# A helical minibinder against a basic surface of an HMG box protein

## The site

A surface that mixes lysines with exposed hydrophobic side chains poses a double problem. A binder must cover the nonpolar patches while giving the neighboring positive charges suitable partners, without burying unpaired charges of its own. The target here, an HMG box family protein from Parabasalia, presented such a surface to an acidic, three-helix minibinder of 67 residues. All structures were predicted, and every statement about binding rests on a computed assessment of those models rather than on measurement.

Target sequence: MNLAIYKAKKFLQKLMSKNLKPVLKALKLEKPKASCSAFVFFAKDMRKKLQDENPENTFKDVSTKLGEMWKSLPEEDREYYEELSKIDKSRFKEEKRIYRQVLYQKLSKALQDGTIQPSQIDKSILPVPKQPRPPFMFYARHVRPMLKMHCEGEKAQAALGKPLSVMWNSLNNQQRIPFNIMSQEDVQRAREDRLQEQEIKAMLGQ

Starting binder sequence: DEDEDEELIAEILDLLDDYFDNDDKEALMLAAEIYYAFLHTIDPDNEAFQLVSELMKEYFDKFDEEE

Predicted starting complex, target first:
């Protein structure tokens, strides 16, 4: 099942079943905003100008023109927006991690004190804990920006996986220690997240 | 191509999630913007895109009428 179909079915399931919105309001929580693509950042820069230049155009007309402008945008200009999107994706990933931890923490407390009833929640729509990351992933995150100075374009960056693996395997034990520590901390985080999830699911009787 | 279509559709659905979960009207406008920007590029027979098209008709057209 591909990503779009998976998300579409999950969205339909949300519409047909109980959702977290009333519970989130009771807990005074908001889901983090989805990350923006490069096109959306481009559109944010250009939308008002296009509207002012063509005030007779509908929202639909302006959006169509933005798509055309994006497709014809020089690669150098597209790279600027691609970088903004990458930063925003990192923001979104971190905010999702924090949100899930806070949600389960507050939900556990609210279920224990009766503020929220188990019948208000279907566990199938709760966020899933993120898997632990190995030391190599932390190494790659640390080194990738430095290698980026020698590689241009998204295709060249995607090809960095194999060189990074070779570089990682060439490290001695001393050089690996910081990344092993980061991974050990992440394993503990993943364990705590799963215990928290298990507690909530037990309280829900699901 | 098909991979680009799938990413665009997934982004639209993520923004619609923001609209429904957070009452984020800007997210609805961004979803609609992407939808109309790429409407003629995406395969009309794509099942997920057909759902997005129905959601735009139901929720964006209603919102746009209020302006």
């Amino acid at each position: 099942m591909n990503l779009a179909i998976y998300k579409a079915k999950k969205f339909l399931q949300k519409l047909m079943s109980k959702n977290l919105k009333p519970v989130l309001k009771a807990l005074k929580l908001e889901k983090p905003k989805a990350s923006c693509s490069a096109f959306v950042f481009f559109a944010k820069d250009m939308r008002k100008k296009l509207q002012d230049e063509n005030p007779e155009n509908t929202f639909k007309d302006v959006s169509t023109k933005l798509g055309e402008m994006w497709k014809s945008l020089p690669e150098e200009d597209r790279e600027y927006y691609e970088e903004l999107s990458k930063i925003d994706k990192s923001r979104f990933k971190e905010e999702k991690r924090i949100y899930r931890q806070v949600l389960y923490q507050k939900l556990s407390k609210a279920l224990q004190d009766g503020t929220i009833q188990p019948s208000q929640i279907d566990k199938s729509i709760l966020p899933v804990p993120k898997q632990p990351r190995p030391p190599f992933m932390f190494y790659a995150r640390h080194v990738r920006p430095m290698l980026k100075m020698h590689c241009e374009g998204e295709k060249a960056q995607a090809a960095l996986g194999k060189p990074l693996s070779v570089m990682w395997n060439s490290l001695n034990n001393q050089q690996r220690i910081p990344f092993n520590i980061m991974s050990q901390e992440d394993v503990q985080r993943a364990r705590e997240d799963r215990l928290q999830e298990q507690e909530i699911k037990a309280m829900l009787g699901q | 191509d098909e991979d680009e279509d799938e990413e665009l559709i997934a982004e639209i659905l993520d923004l619609l999630d923001d609209y429904f979960d957070n009452d984020d009207k800007e997210a609805l406008m961004l979803a609609a913007e992407i939808y109309y920007a790429f409407l003629h590029t995406i395969d009309p027979d794509n099942e997920a895109f057909q759902l997005v098209s129905e959601l735009m008709k139901e929720y964006f057209d209603k919102f746009d009428e209020e302006e």

In the starting model, binder helix 1 ran along the target's N-terminal helix and the loop containing Lys31 to Ser37. Helix 2 lay against target Phe39, Val40, Arg47 and Phe59, while helix 3 reached target Ala8, Phe11 and Leu12. Each mutant was made from the running best and compared with it. All mutations were in the binder.

## The hydrophobic patches and their margins

The first mutant, Phe20→Asn, was computed to be favorable. At the end of helix 1, the phenylalanine had rested on target Phe11, whereas the asparagine only grazed Phe11, Leu15, Asn19 and Lys21. Elsewhere, binder Leu13 gained contact with target Phe11, Met29 with Arg47, and Tyr36 with Phe59. Removing the ring may have let both helices settle more closely against the target. This mutant became the running best.

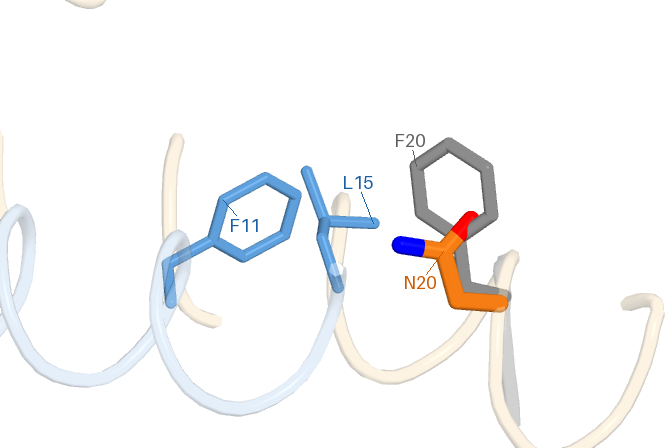
Phe20→Asn beside target Phe11 and Leu15, with the old side chain in gray, the new one in orange and target residues in blue. The close-ups each come from a single predicted structure, whose polar contacts are dashed; the description keeps to bonds found in a majority of the models.

With Leu15→Phe, Tyr36→Phe and Thr41→Asp together, the modelled interface improved. Leu15 had lacked a steady partner, but the phenylalanine reached target Ala34 and Cys36. Binder position 36 kept its contacts with target Phe59 and Lys60 without the hydroxyl. At the end of helix 2, Asp41 replaced a hydrogen bond to target Lys71 with a salt bridge. Added packing and charge pairing were both plausible contributors, though their shares could not be separated. All three mutations were carried forward.

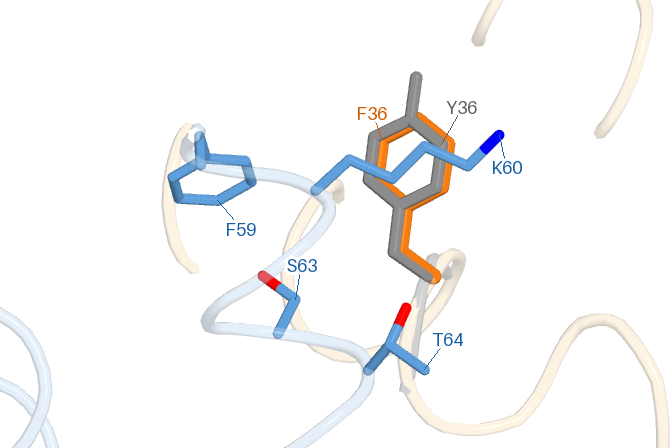
Tyr36→Phe with target Phe59, Lys60, Ser63 and Thr64.

The combination of Leu8→Tyr, Ile9→Leu and Ala48→Val was predicted to be neutral. Binder position 8 had no steady target contact with either side chain. Val48 extended the alanine's packing on target Ala4 and Ile5 to Ala8, but Leu9 largely withdrew from Ala4. Binder Glu6 also lost its hydrogen bond to the Ala4 backbone, and Glu33 its contact with target Leu66. Gains and losses may have cancelled, and the running best was retained.

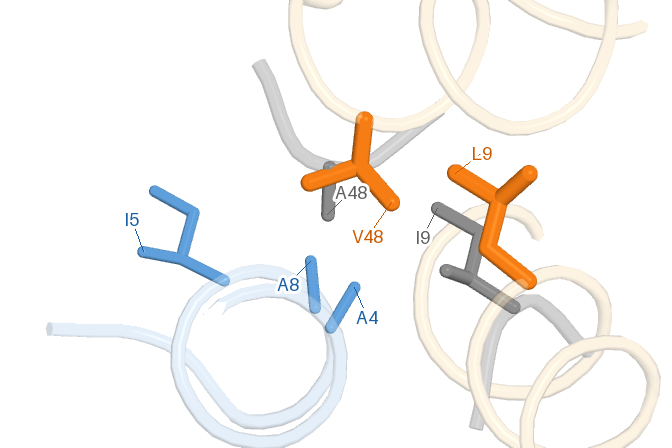
Ala48→Val and Ile9→Leu with target Ala4, Ile5 and Ala8.

## Binder helix 1 and its neighbors

A mutant carrying Glu6→Asn, Asn20→Asp and Asn22→Ser ranked far worse and was discarded. No reliable complex was predicted, so only the earlier contacts could guide interpretation. Glu6 had hydrogen-bonded to target Asn2 and the Ala4 backbone, and Asn22 to the backbone of target Lys31. Shorter side chains might have failed to span these distances, while Asp20 introduced a charge beside the target's Phe11 ring.

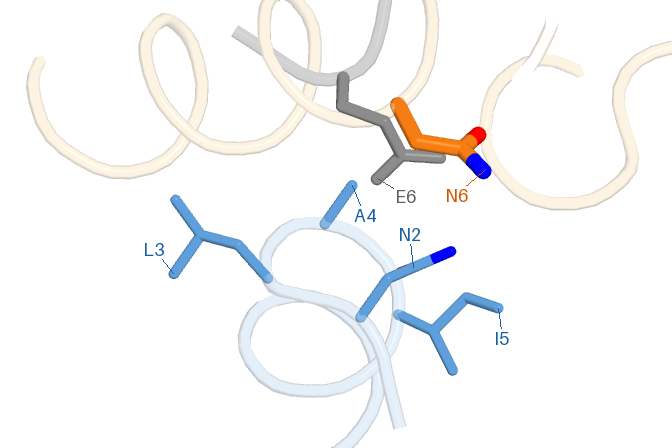
Glu6→Asn laid onto the earlier design's pose, with target Asn2, Leu3, Ala4 and Ile5.

Combining Asn20→Asp with Asp41→Ser and Phe63→Trp was predicted to be strongly deleterious, leaving the binder without a well-defined position. Serine could not maintain the salt bridge to target Lys71, and tryptophan added bulk where binder Phe63 had met target Phe59. Asp20 was shared with the preceding mutant, which cast suspicion on a charge near target Phe11, but it was never tested alone. The mutations were dropped.

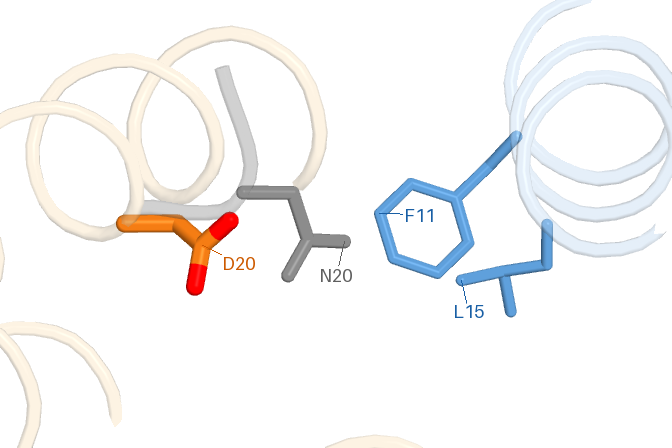
Asn20→Asp laid onto the earlier design's pose, with target Phe11 and Leu15.

The set Phe15→Tyr, Asp17→Gly and Asn22→Lys was computed to be highly unfavorable and was not kept. It yielded no trustworthy pose. Asp17 had both lain against target Phe11 and paired with Lys14; glycine could do neither and tends to destabilize helices. Lys22 placed a positive charge where asparagine had bonded to the backbone of target Lys31, and Tyr15 added a hydroxyl to the ring beside target Ala34 and Cys36. Any of these could have contributed.

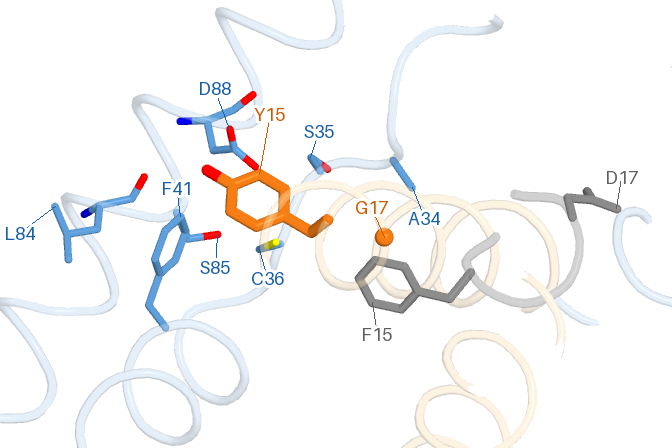
Phe15→Tyr and Asp17→Gly laid onto the earlier design's pose, with target residues including Ala34, Ser35, Cys36 and Phe41.

When Leu13→Asp, Leu51→Met and Phe60→Ile were introduced, the modelled interface deteriorated sharply, and the running best stood. The binder could no longer be placed with confidence. Leu13 had packed against target Lys7, Ala8 and Phe11, a largely nonpolar setting in which a carboxylate would be costly to bury. That was a likely explanation, although the mutant also altered binder Leu51, which had met target Ala8 and Leu12, and Phe60, which had brushed target Phe59.

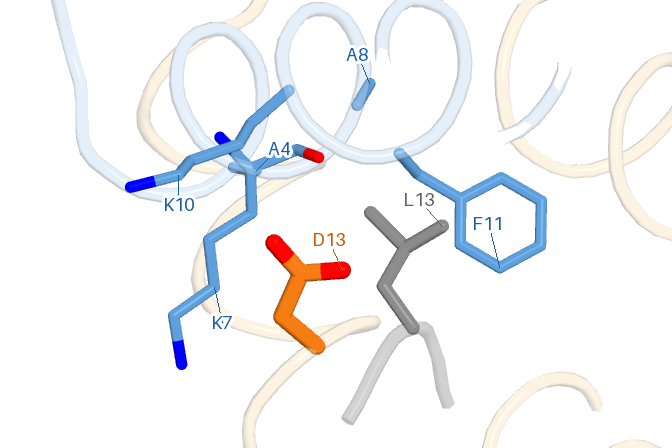
Leu13→Asp laid onto the earlier design's pose, with target Ala4, Lys7, Ala8, Lys10 and Phe11.

## Binder helices 2 and 3

The single mutation Glu33→Lys was predicted to be very harmful and was rejected. In the middle of helix 2, the glutamate had formed a salt bridge with target Arg47 and touched Leu66. With lysine, no dependable pose emerged. The charge reversal presumably turned attraction to the arginine into repulsion, and here the effect could be assigned to one position.

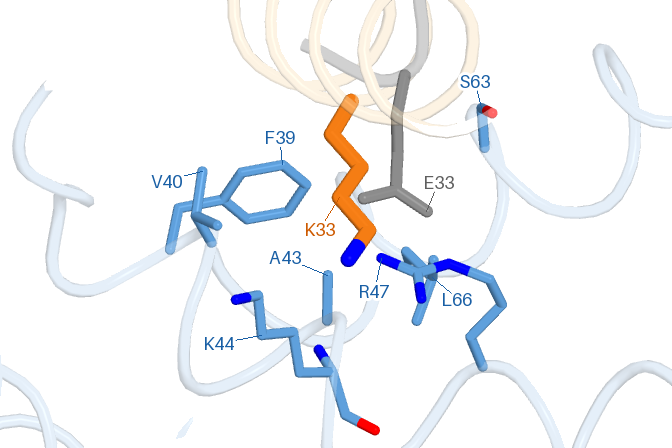
Glu33→Lys laid onto the earlier design's pose, with target residues including Phe39, Lys44, Arg47 and Leu66.

Glu54→Ala was predicted to be harmless, though it offered no gain and was not adopted. Neither side chain at this helix 3 position made steady contact with the target. Removing an acid away from the interface thus appeared to matter little, despite the target's basic character.

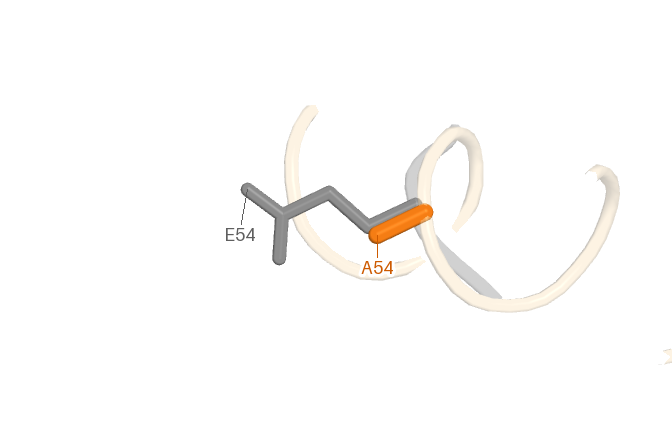
Glu54→Ala, with no target residue close enough to be drawn.

The mutant bearing Leu51→Ile, Asp64→Gln and Glu67→Gln ranked better and became the running best. Ile51 packed on target Ala8 and Leu12 as leucine had, and binder Glu47 gained contact with target Ile5. Positions 64 and 67, in the binder's acidic C-terminal stretch, had no steady partners before or after. The branched isoleucine may have adjusted the seating of helix 3, but the contacts did not establish which mutation helped.

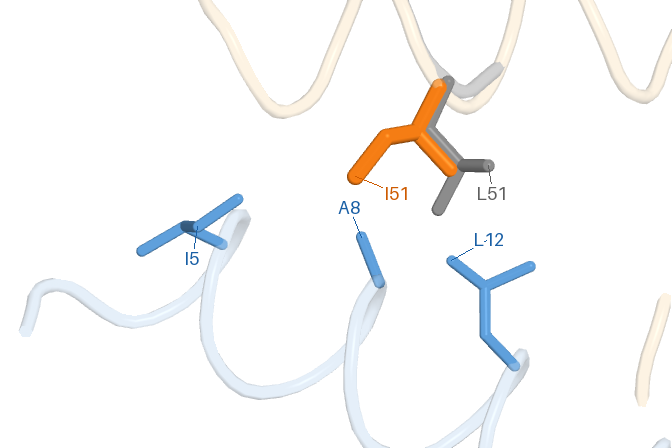
Leu51→Ile with target Ile5, Ala8 and Leu12.

Together, Asn22→Pro, Glu33→Pro and Glu47→Ser were computed to be severely unfavorable and were set aside. No credible complex remained. The original side chains had engaged the target's Lys31 backbone, Arg47 and Ile5, respectively. Like lysine before it, Pro33 could not pair with Arg47. Proline also lacks the amide hydrogen needed for regular helical bonding, so helix 2 itself may have been distorted.

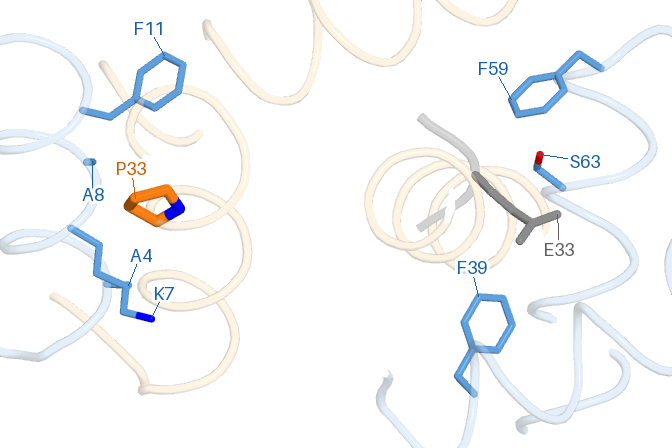
Glu33→Pro laid onto the earlier design's pose, with target residues including Phe39, Phe59 and Ser63.

## The target loop and the flanking contacts

With Phe15→Gln, Asp18→Met and Leu30→Tyr, the design ranked about the same, so the running best was unchanged. Gln15 exchanged packing on target Ala34 and Cys36 for a hydrogen bond to the Ser35 backbone. Met18 made the opposite trade, giving up a bond to the Ala34 backbone to lie along target Pro32, Lys33 and Ala34. Tyr30 kept target Val40, added Cys36 and hydrogen-bonded to Lys44.

Nearby, binder Glu26 switched from target Lys44 to Lys33, which Asp24 also engaged. Binder Glu33 gained target Phe39, while Met29 lost Arg47. The region seemed to admit alternative contacts of similar worth.

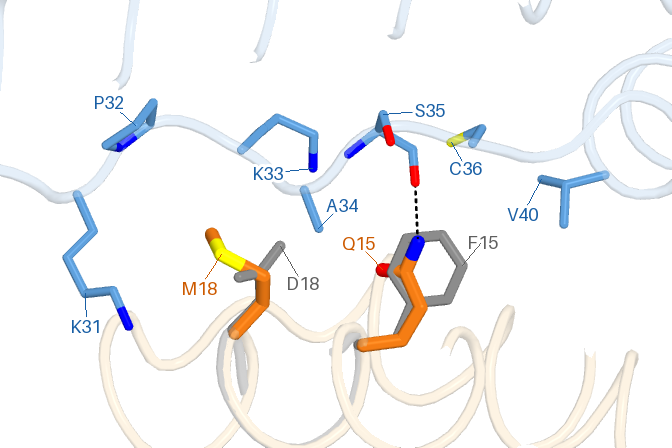
Asp18→Met and Phe15→Gln with target Lys31 through Cys36 and Val40.

On its own, Asp23→Trp was predicted to be markedly deleterious and was not retained. The aspartate, in the loop between binder helices 1 and 2, had formed a salt bridge with target Lys21. Its replacement left the binding pose unresolved. Loss of the charge pair was a plausible cause, although a bulky indole might also have disturbed the turn.

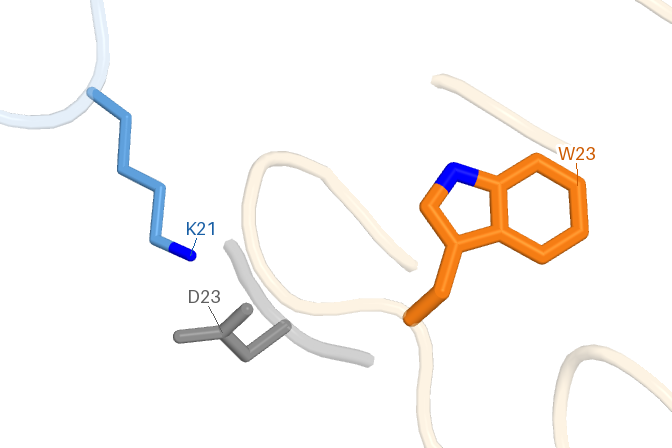
Asp23→Trp laid onto the earlier design's pose, with target Lys21.

The mutations Leu13→Ile, Ala37→Met and Leu55→Trp ranked much worse, and the mutant was abandoned. No convincing arrangement of the chains was found. Binder Ala37 had sat against target Phe39 and Leu55 against Phe11, so larger residues may have crowded these rings. Isoleucine also changed the shape of the side chain facing target Lys7, Ala8 and Phe11. Whichever was responsible, keeping all three positions hydrophobic was insufficient.

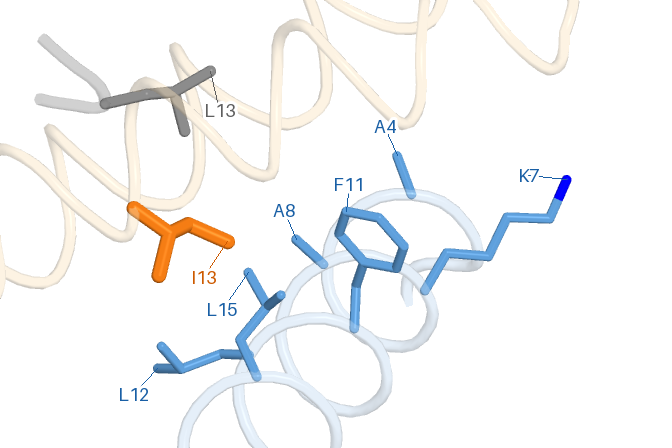
Leu13→Ile with target residues including Lys7, Ala8, Phe11 and Leu12.

Phe15→His was computed to be neutral and was not carried forward. The histidine only skimmed target Ala34, Ser35 and Cys36, but binder Asp24 and Glu26 gained salt bridges to target Lys33, and Glu33 gained contact with Phe39. These may have compensated for the lighter packing. As the glutamine mutant had suggested, position 15 did not strictly require phenylalanine.

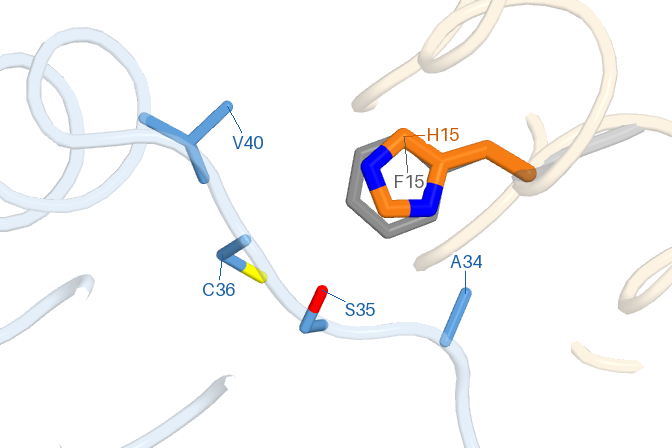
Phe15→His with target Ala34, Ser35, Cys36 and Val40.

Under Ile9→Trp, Glu11→Leu and Ala32→Met, the modelled interface deteriorated, and the running best was kept. Leu11 still touched target Ser37 but could not reproduce the glutamate's hydrogen bonds to its side chain and backbone. Trp9 scarcely reached target Ala4, while Met32 stayed on Phe59. Binder Phe15 lost target Cys36, and Phe60 lost Phe59 and Lys60. New contacts from binder Asp21 to target Leu20, and from Asn22 to Glu30 and Lys31, apparently did not offset these losses.

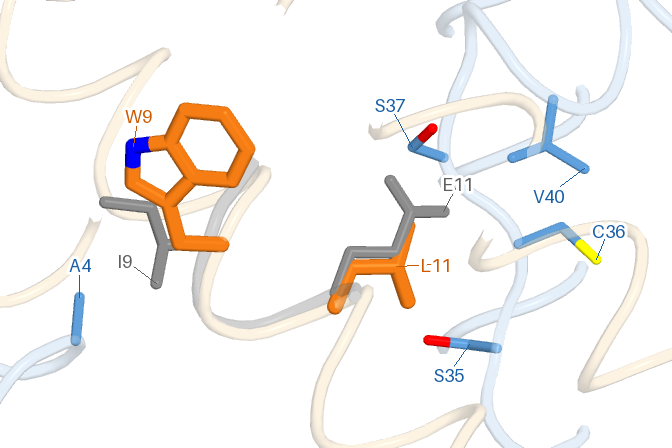
Glu11→Leu and Ile9→Trp with target Ala4, Ser35, Cys36, Ser37 and Val40.

Ala32→Val was predicted to be neither helpful nor harmful, and alanine was retained. Valine still met target Phe59, but binder Phe36 lost that contact, and binder Phe60 lost both Phe59 and Lys60. As with methionine, a larger residue here may have held its neighbors off the target, though with valine this carried no clear cost.

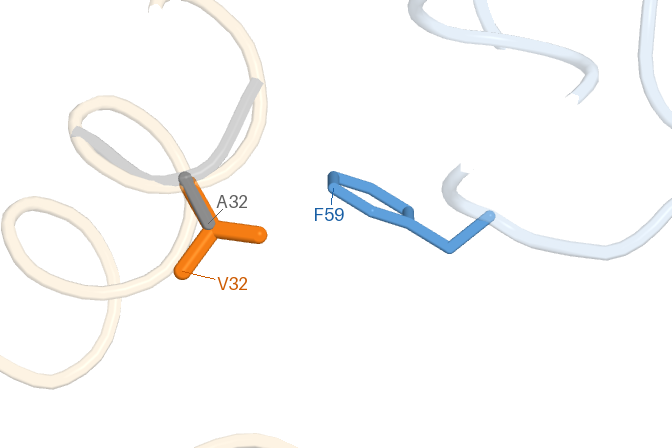
Ala32→Val with target Phe59.

## The assembled interface

The overall best design carried Leu15→Phe, Phe20→Asn, Tyr36→Phe, Thr41→Asp, Leu51→Ile, Asp64→Gln and Glu67→Gln. It ranked far better than the starting binder, and its interface was predicted with confidence.

Final binder sequence: DEDEDEELIAEILDFLDDYNDNDDKEALMLAAEIYFAFLHDIDPDNEAFQIVSELMKEYFDKFQEEQ

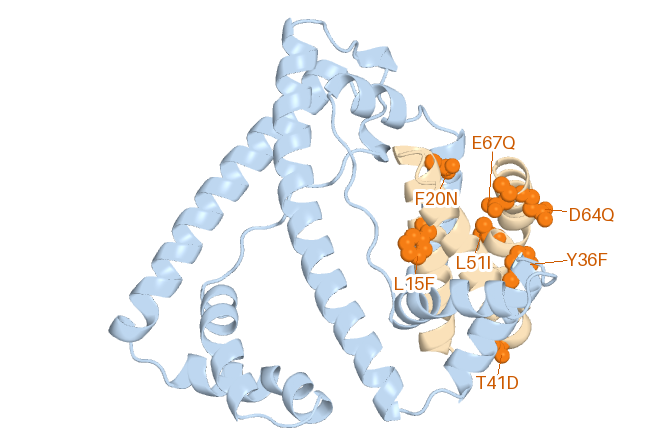
The final complex, with the target in pale blue, the binder in pale orange and side chains that differ from the start as orange spheres.

## What the target asks of a binder

The predictions favored acidic side chains placed opposite particular basic residues. The clearest cases were binder Glu33 against target Arg47 and Asp23 against Lys21, where single replacements were very damaging. Binder Asp14, Asp17, Asp21, Glu26 and Asp41 paired with other target lysines, although none was tested individually. Hydrogen-bonding side chains at binder positions 6, 11, 18 and 22 secured the target's N-terminus and loop, with Glu11 on Ser37 appearing worth preserving.

Between these polar contacts, the models favored hydrophobic residues of suitable size. Binder Leu13, Leu16, Ile51, Leu55 and Tyr59 covered the patch formed by target Ala8, Phe11 and Leu12, and asparagine was preferred to phenylalanine at binder position 20 on its edge. Binder Ile34, Ala37 and Phe38 met target Phe39, while Ala32, Phe36, Phe60 and Phe63 surrounded target Phe59. Binder positions 15, 32 and 54 tolerated some variation.

The predictions argued most directly against a positive charge at binder position 33 and a bulky aromatic in place of Asp23. With less certainty, because the mutations came in groups, they also disfavored aspartate at positions 13 and 20, glycine or proline within the binding helices, and added bulk at positions 37 and 55.